The starting design was a 68-residue minibinder, three helices joined by loops, set against a largely helical patch of precorrin-2 dehydrogenase from Porcincola intestinalis. The structures described here, and every gain, loss or tie in binding, were computational estimates rather than measurements.

Target sequence: MDRDKEKKSQAPCRLLPVLINLSDKHVCVIGGAPEAERYARFLAACTRHLSVLCEEASEELQAMAGGGRLSLLKQSYSREALYGMDVVFCVSGSEALIRDVSAICRTMGITLYTAGRPDKSDFMLDTDLLTD

Starting binder sequence: GLSRAQLEKLFARLVKKVFKKNGLGYNGGNPEKEVAPEEIDEAELLKVAAKMSTADLKRAIAKFKRAA

In silico complex, binder last:
């Protein structure tokens, strides 16, 4: 048995470029109003089941919620907001929040994107698609 | 089908099971005030369930069953 095999068995990982169909997936955006709004504008066109969790909501987010384009959860982060989600976009937050979101998503099999944190993300996003 | 009360109790039991299995405490929304998995209070989980719509509760239950 070649003992060096274990040290060299791990192959480099590539990113697989894909288009994902989120139409029927339950998607949650977590973060502060400016970043949450940017992601919500894009994701509201991608899924019929968008939730946004933020403590303070911009006028645009409130208008989108009033128009039925998303469900707005104006509150601090809580795990129960994630329990039924398929995909989570954590777009800002403290290190403690990011750590907890990552732990819950891993446990529940929820697909997670964490902005600026490839180490806490299941996929990368082309952020040039987001509008201000 | 299960009654609303039965769904809430099932949810609370499943959450405790999954969190205990995975070493996750319960924090009520504050990760820095997490209680140990074996100390999770079912009454607190019932309060969470009571706030959820029945559709959301059923969807969460399905997710927790898969994680159990």
């Amino acid at each position: 048995m070649d003992r060096d095999k274990e040290k060299k068995s791990q192959a480099p990982c590539r990113l697989l470029p894909v288009l994902i169909n989120l139409s029927d997936k339950h998607v949650c955006v977590i973060g502060g109003a400016p970043e949450a709004e940017r992601y919500a504008r894009f994701l509201a066109a991608c899924t019929r089941h968008l939730s946004v969790l933020c403590e303070e909501a911009s006028e645009e987010l409130q208008a989108m919620a009033g128009g039925g384009r998303l469900s707005l959860l104006k509150q601090s982060y809580s795990r129960e907001a994630l329990y039924g989600m398929d995909v989570v976009f954590c777009v800002s937050g403290s290190e403690a929040l990011i750590r907890d979101v990552s732990a819950i998503c891993r446990t529940m099999g929820i697909t997670l994107y964490t902005a600026g944190r490839p180490d806490k993300s299941d996929f990368m996003l082309d952020t040039d698609l987001l509008t201000d | 089908g299960l009654s609303r009360a039965q769904l809430e109790k099932l949810f609370a039991r499943l959450v405790k099971k999954v969190f205990k299995k995975n070493g996750l405490g319960y924090n009520g929304g504050n990760p820095e005030k997490e209680v140990a998995p074996e100390e999770i209070d079912e009454a607190e989980l019932l309060k969470v369930a009571a706030k959820m719509s029945t559709a959301d509760l059923k969807r969460a239950i399905a997710k927790f069953k898969r994680a159990a």

The binder gathered around the target's Tyr83, a loop residue contacted by Phe11 and Phe19 from the binder's first helix and by Ala60 and Phe64 from its third. Phe19 also lay against the target's Arg79 and Ile104. Nearby, binder Asn22 and Leu24 rested on target Thr107, and binder Phe64 and Ala67 covered target Met108. Val48, in the binder's second helix, sat against the target's Glu80.

Polar contacts bordered this core. The target's Arg79 made a hydrogen bond to the backbone of binder Gly25 and a salt bridge to binder Glu34, which also lay near the like-charged target Asp100. From the third helix, Arg59 reached the target's His26 and Gly84, while Lys63 lay against Gly84 and paired with Asp86. Each mutant was built on the best design so far, called the parent, and compared with it.

For the Tyr26Lys/Asn27Asp mutant, predicted affinity stayed about level with the parent's. Both positions lay in the long loop after the binder's first helix. Tyr26 had only grazed the target's Arg79 and Tyr83, and Asn27 its Arg79 and Asp100. The new residues merely brushed Arg79. An aspartate near an arginine might suggest a salt bridge, but no steady one appeared, and the parent was kept.

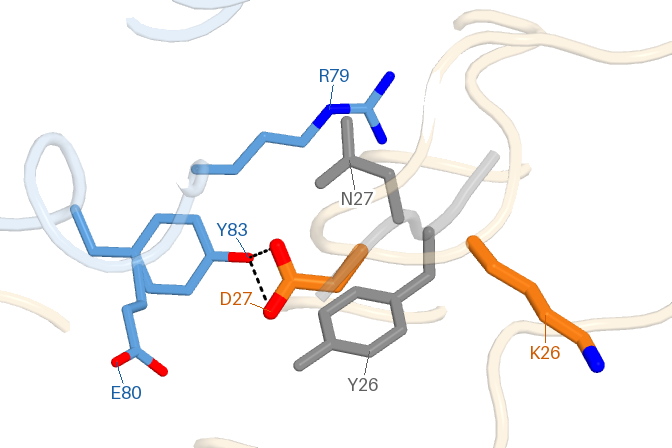
Tyr26Lys/Asn27Asp near target Arg79, Glu80 and Tyr83, with the old binder laid onto the new pose, old side chains in gray, new ones in orange and target residues in blue. Throughout, dashed lines are the polar contacts of just the one model drawn; the discussion ignores those that don't recur across predictions.

What Leu24Ala/Ala67Leu did to predicted binding was to reduce it sharply. In the parent, loop residue Leu24 had rested on the target's Thr107, and Ala67, at the end of the third helix, on its Met108. The mutant could not be placed on the target with confidence, so its contacts were unknown. Shortening one side chain may have removed useful nonpolar surface, and enlarging the other may have crowded a close fit. Either could have been responsible, and both were discarded.

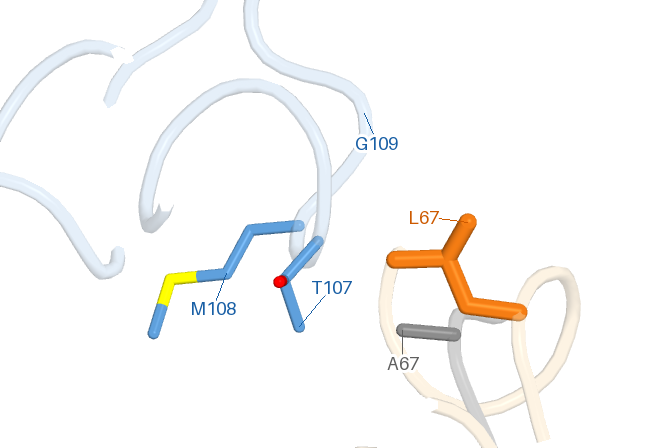
Ala67Leu beside target Thr107, Met108 and Gly109.

Arg59Asn was predicted to underperform the parent. From the binder's third helix, the arginine had both lain against the target's His26 and hydrogen-bonded to it, while also bonding to the backbone of Gly84. Asparagine kept the Gly84 bond but lost His26 altogether. The likely lesson was one of reach: a short amide could satisfy the nearby backbone but could not extend to the histidine. Arg59 stayed.

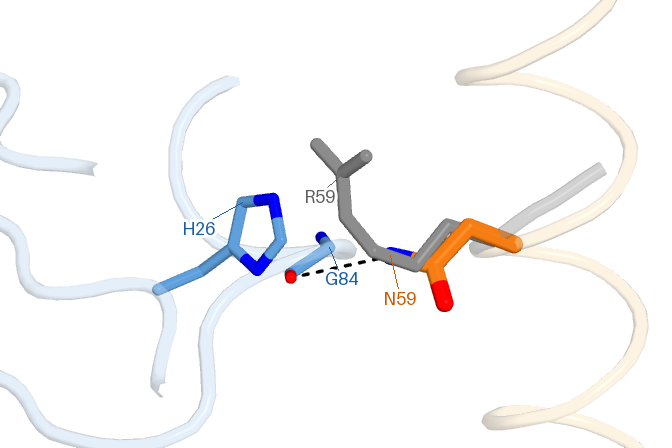
Arg59Asn with target His26 and Gly84.

With Asn27Ile/Pro31Leu, affinity was computed to remain roughly where the parent's was. Both loop positions gained contacts. Ile27 settled against the target's Arg79, which asparagine had only skimmed, and Leu31 reached its Tyr77, Leu97 and Asp100, where proline had made no steady contact. The contacts did not explain why this brought no benefit, a useful warning against equating a larger interface with a better one. Neither mutation was carried forward.

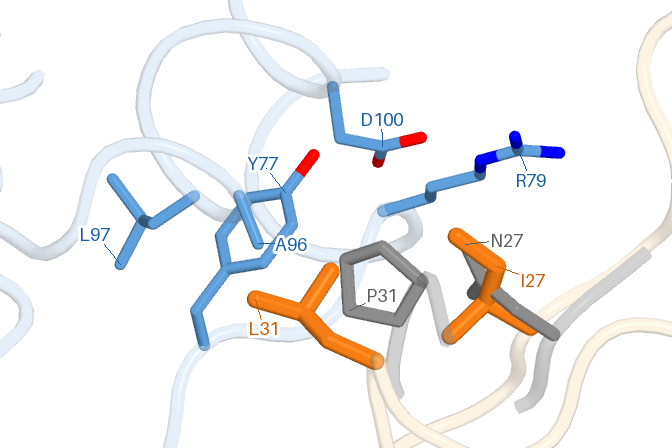
Asn27Ile/Pro31Leu among target Tyr77, Arg79, Ala96, Leu97 and Asp100.

The modelled effect of Pro31Ile/Met52Phe was to improve binding. Neither original loop residue had held a steady contact. Ile31 now lay against the target's Tyr77, Ala96, Leu97 and Asp100, and Phe52, just after the binder's second helix, against its Glu80, although binder Ala67 lost touch with target Met108. A branched hydrocarbon suited the largely nonpolar patch around Leu97, and an aromatic ring could cover the methylene groups of a glutamate. Since leucine had reached much the same patch without a net gain, position 31 could not simply be given the credit. The pair went forward together as the new parent.

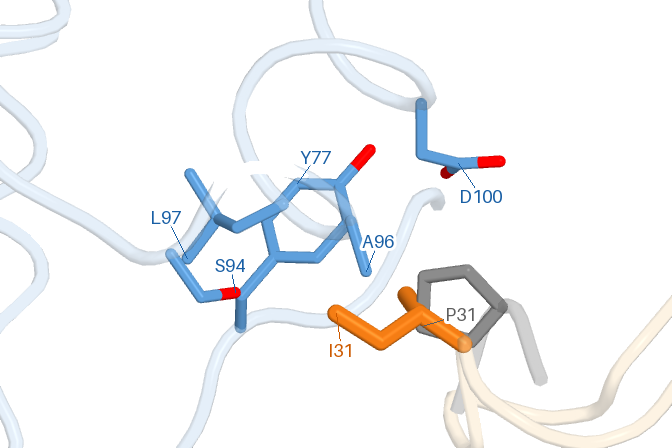
Pro31Ile with target Tyr77, Ser94, Ala96, Leu97 and Asp100.

The combination Phe19Asp/Ile31Val fell far short of the parent in predicted binding. Val31 kept the same target partners as isoleucine. In the first helix, however, Asp19 gave up phenylalanine's packing against the target's Tyr83 and Ile104 and retained only a glancing contact with Arg79. Binder Lys63 picked up a hydrogen bond to the backbone of target Met85. Position 19 was the likelier cause of the decline, though it was not tested alone: a small, charged group is a poor substitute for a ring in a hydrophobic core. The mutant was dropped.

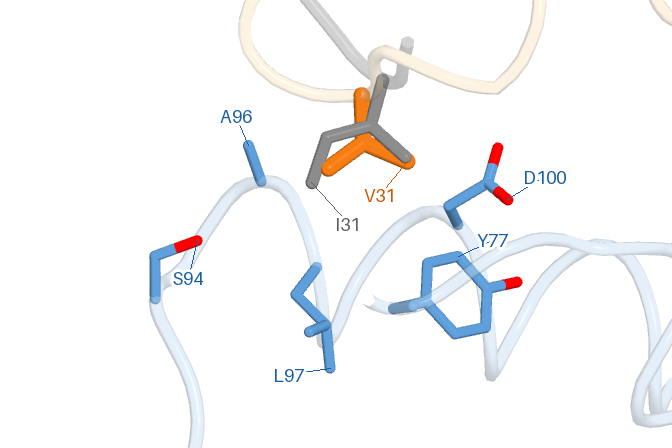
Ile31Val with target Tyr77, Ser94, Ala96, Leu97 and Asp100.

For Arg66Lys, predicted affinity held about steady. This position in the binder's third helix made no lasting contact with the target as either residue, and the exchange preserved the positive charge. The parent was unchanged.

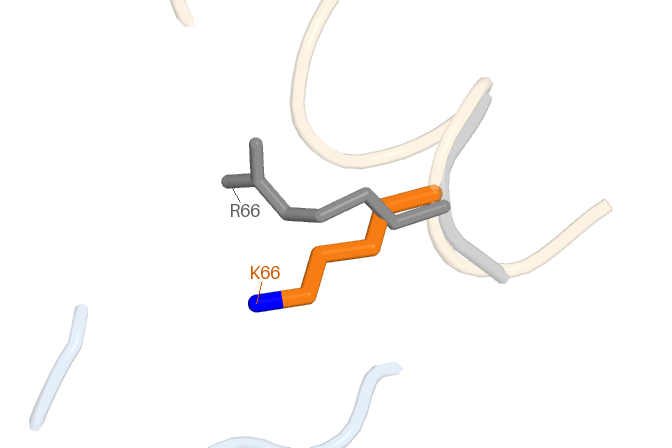
Arg66Lys, with no target residue close enough to be drawn.

Glu39Asp did essentially nothing to computed binding. It shortened an acidic side chain by one methylene group in a part of the binder's loop that did not engage the target before or after. Glu39 was retained.

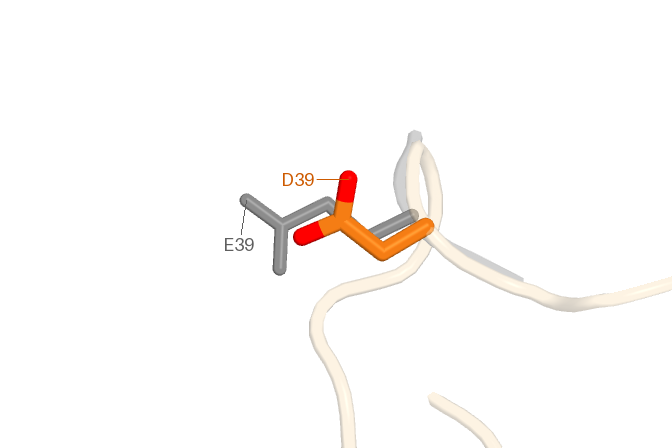
Glu39Asp, with no target residue near enough to show.

Asp56Arg was predicted to outperform the parent. The aspartate, early in the third helix, had made no steady target contact, whereas arginine hydrogen-bonded to the backbone of the target's Glu80, Ala81 and Tyr83. Backbone carbonyls accept hydrogen bonds, so a carboxylate has little to offer them, while a guanidinium group on a long side chain can donate to several at once. That probably explained the gain, which here belonged to a single mutation. Elsewhere, binder Val48 gained contact with target Tyr83 and Ala67 returned to Met108, while Lys63 came away from Gly84. This mutant became the parent.

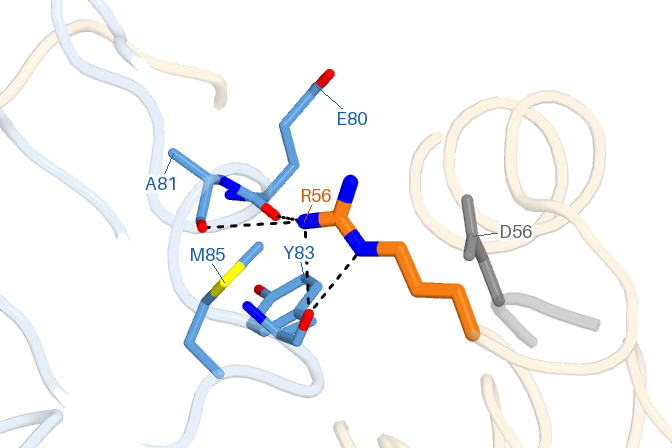
Asp56Arg with target Glu80, Ala81, Tyr83 and Met85.

In the Glu32Lys/Arg56Leu mutant, predicted affinity fell steeply, and no reliable bound arrangement emerged. The binder's loop residue Glu32 had only just touched the target's Ala96, while Arg56 had bonded to the backbone around its Glu80 and Tyr83. A leucine side chain cannot donate hydrogen bonds, which made position 56 the natural suspect, although the charge reversal at 32 might have contributed. Neither mutation was kept.

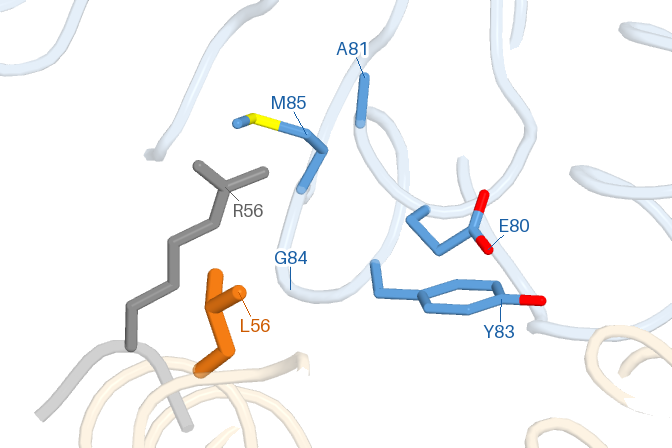
Arg56Leu with target Glu80, Ala81, Tyr83, Gly84 and Met85.

Gly23Asp/Glu39Asp had next to no effect on modelled binding. Neither loop position held a target contact in the parent or the mutant. Although position 23 lay between two binder residues that had started out touching the target's Thr107, it seemed able to take a charged side chain. The parent stood.

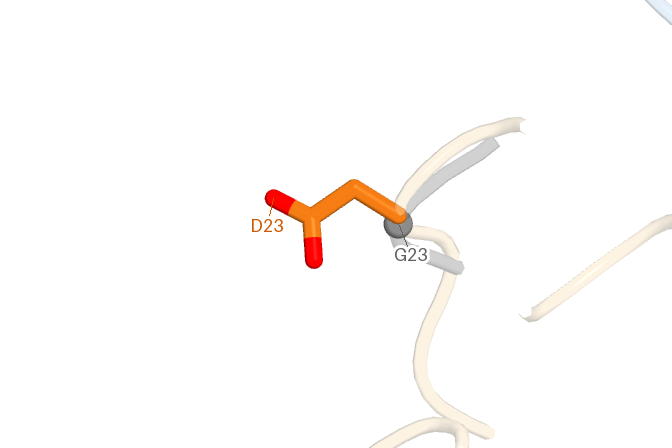
Gly23Asp, which had no target residue within drawing distance.

The pair Lys33Glu/Ala36Ser roughly matched the parent in predicted affinity. One mutation reversed a charge and the other added a hydroxyl group, but the old and new residues alike stayed clear of the target. This stretch of the binder's loop appeared tolerant, and the mutations were not adopted.

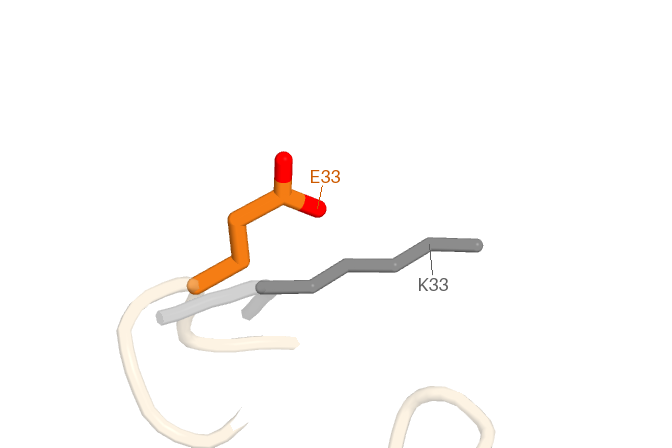
Lys33Glu, with no target residue close enough to appear.

For Val15Ile/Arg56Ile, computed affinity dropped far below the parent's. Val15, in the first helix, had lightly touched the target's Tyr83, but Ile15 made no steady contact. Nor did Ile56, so the arginine's backbone hydrogen bonds were gone. The whole binder shifted, separating its Phe19 from target Arg79 and its Val48 from Tyr83, and breaking a salt bridge that its Lys51 had been making with Glu80. The result fitted the idea that Arg56 anchored the binder, though extra bulk at 15 might also have displaced it. The mutant was set aside.

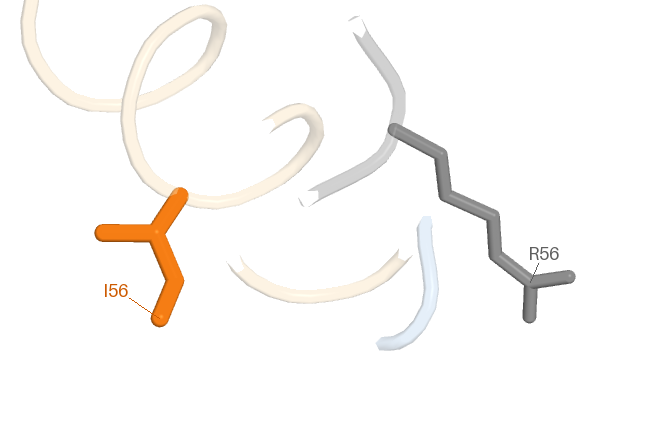
Arg56Ile, with the old binder laid onto the new pose and no target residue close enough to be drawn.

What Glu34Pro/Phe64Ala was predicted to do was strengthen binding. Glu34 had by now lost its original salt bridge, and neither it nor proline held a steady target contact. In the third helix, Phe64 had packed against the target's Tyr83 and Met108, whereas alanine only brushed Met108. Meanwhile, binder Val15 settled onto both of those residues, and Leu24 gained a backbone hydrogen bond to target Arg79. Removing the ring may have let the first helix sit closer, and proline may have stiffened the loop, but their contributions could not be separated. Both entered the new parent.

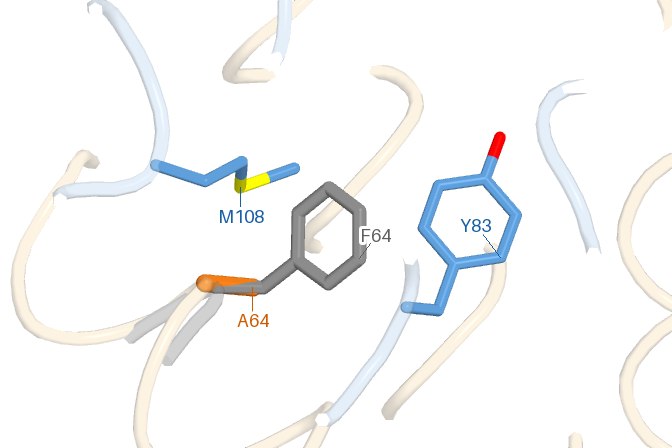
Phe64Ala with target Tyr83 and Met108.

Arg56Lys ranked below the parent in predicted binding. Lysine preserved the positive charge but only skimmed the target's Glu80, Tyr83 and Met85, without arginine's hydrogen bonds to the backbone. Binder Glu32 also lost its packing against target Ala96. Charge alone therefore seemed insufficient: the site probably needed the broad, flat array of donors that arginine provides. Arg56 remained.

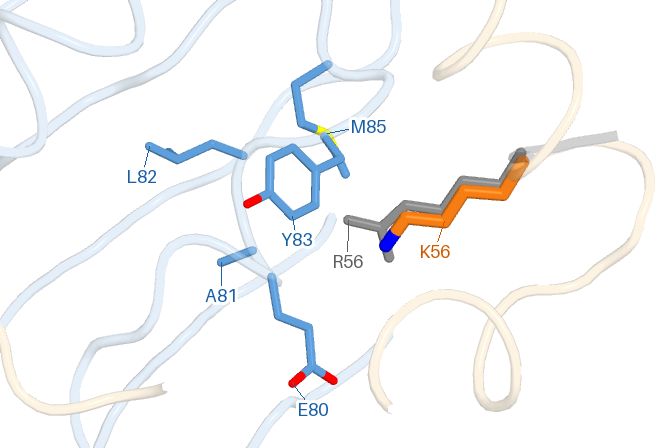
Arg56Lys with target Glu80, Ala81, Leu82, Tyr83 and Met85.

With Phe19Tyr/Phe52Asp, predicted affinity declined severely, and the binder's position on the target became uncertain. In the parent, Phe19 had lain against the target's Arg79, Tyr83 and Ile104, and Phe52 against its Glu80 and Tyr83. Tyrosine may have forced a hydroxyl group into a snug nonpolar site, while aspartate removed a ring and could have put a negative charge next to Glu80. Either might have accounted for the loss, and the parent was kept.

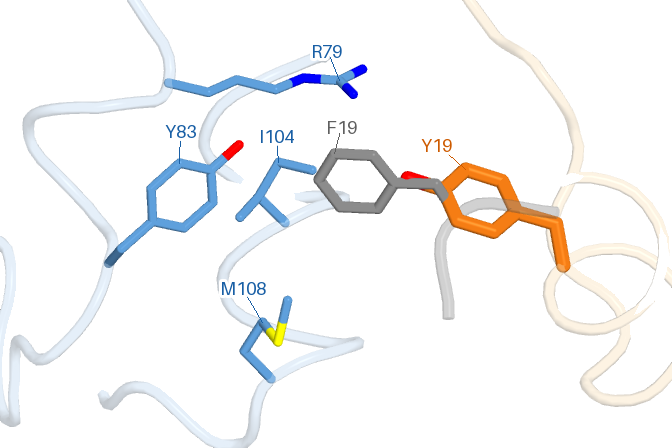
Phe19Tyr with target Arg79, Tyr83, Ile104 and Met108, the mutant laid onto the parent's pose.

The best design overall carried Pro31Ile/Glu34Pro/Met52Phe/Asp56Arg/Phe64Ala. It was predicted to bind far better than the starting design, with a confidently modelled interface.

Final binder sequence: GLSRAQLEKLFARLVKKVFKKNGLGYNGGNIEKPVAPEEIDEAELLKVAAKFSTARLKRAIAKAKRAA

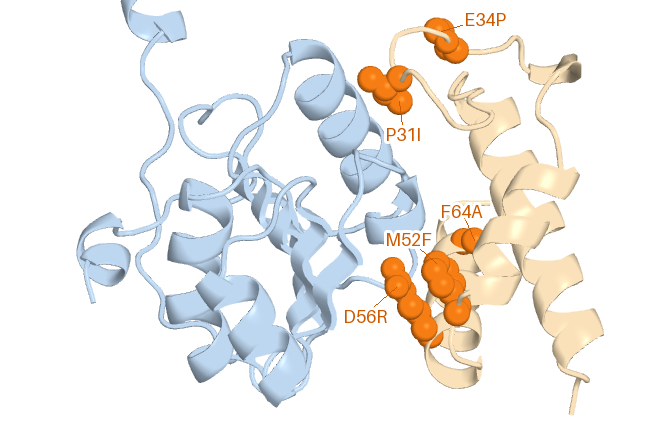
The whole final complex, with the target in pale blue, the binder in pale orange and the side chains that differ from the start as orange spheres.

For this target, the predictions favored a nonpolar enclosure around its Tyr83, supplied by binder Phe11, Val15, Phe19, Val48, Phe52 and Ala60. The cover extended to the target's Met108 through binder Val15, Val18 and Ala67, to Thr107 through Asn22 and Leu24, and to the Tyr77 and Ala96 patch through Ile31. Fit seemed to matter more than bulk, since the best design had alanine at 64, introduced alongside Pro34.

The clearest preferences, each supported by single mutations, were for arginine at binder position 56, bonding to the target backbone at Glu80, Ala81 and Tyr83, and arginine at 59, reaching His26 and Gly84. Binder Lys51 and Lys63 complemented the target's acidic Glu80 and Asp86.

The predictions argued against shortening Arg59 or replacing Arg56, even with lysine. On the less certain evidence of paired mutations, they also disfavored nonpolar residues at 56, polar groups at 19, an acid at 52, and shrinking Leu24 while enlarging Ala67. The changes tried at binder positions 23, 33, 36, 39 and 66, which made no steady target contact, offered little either way.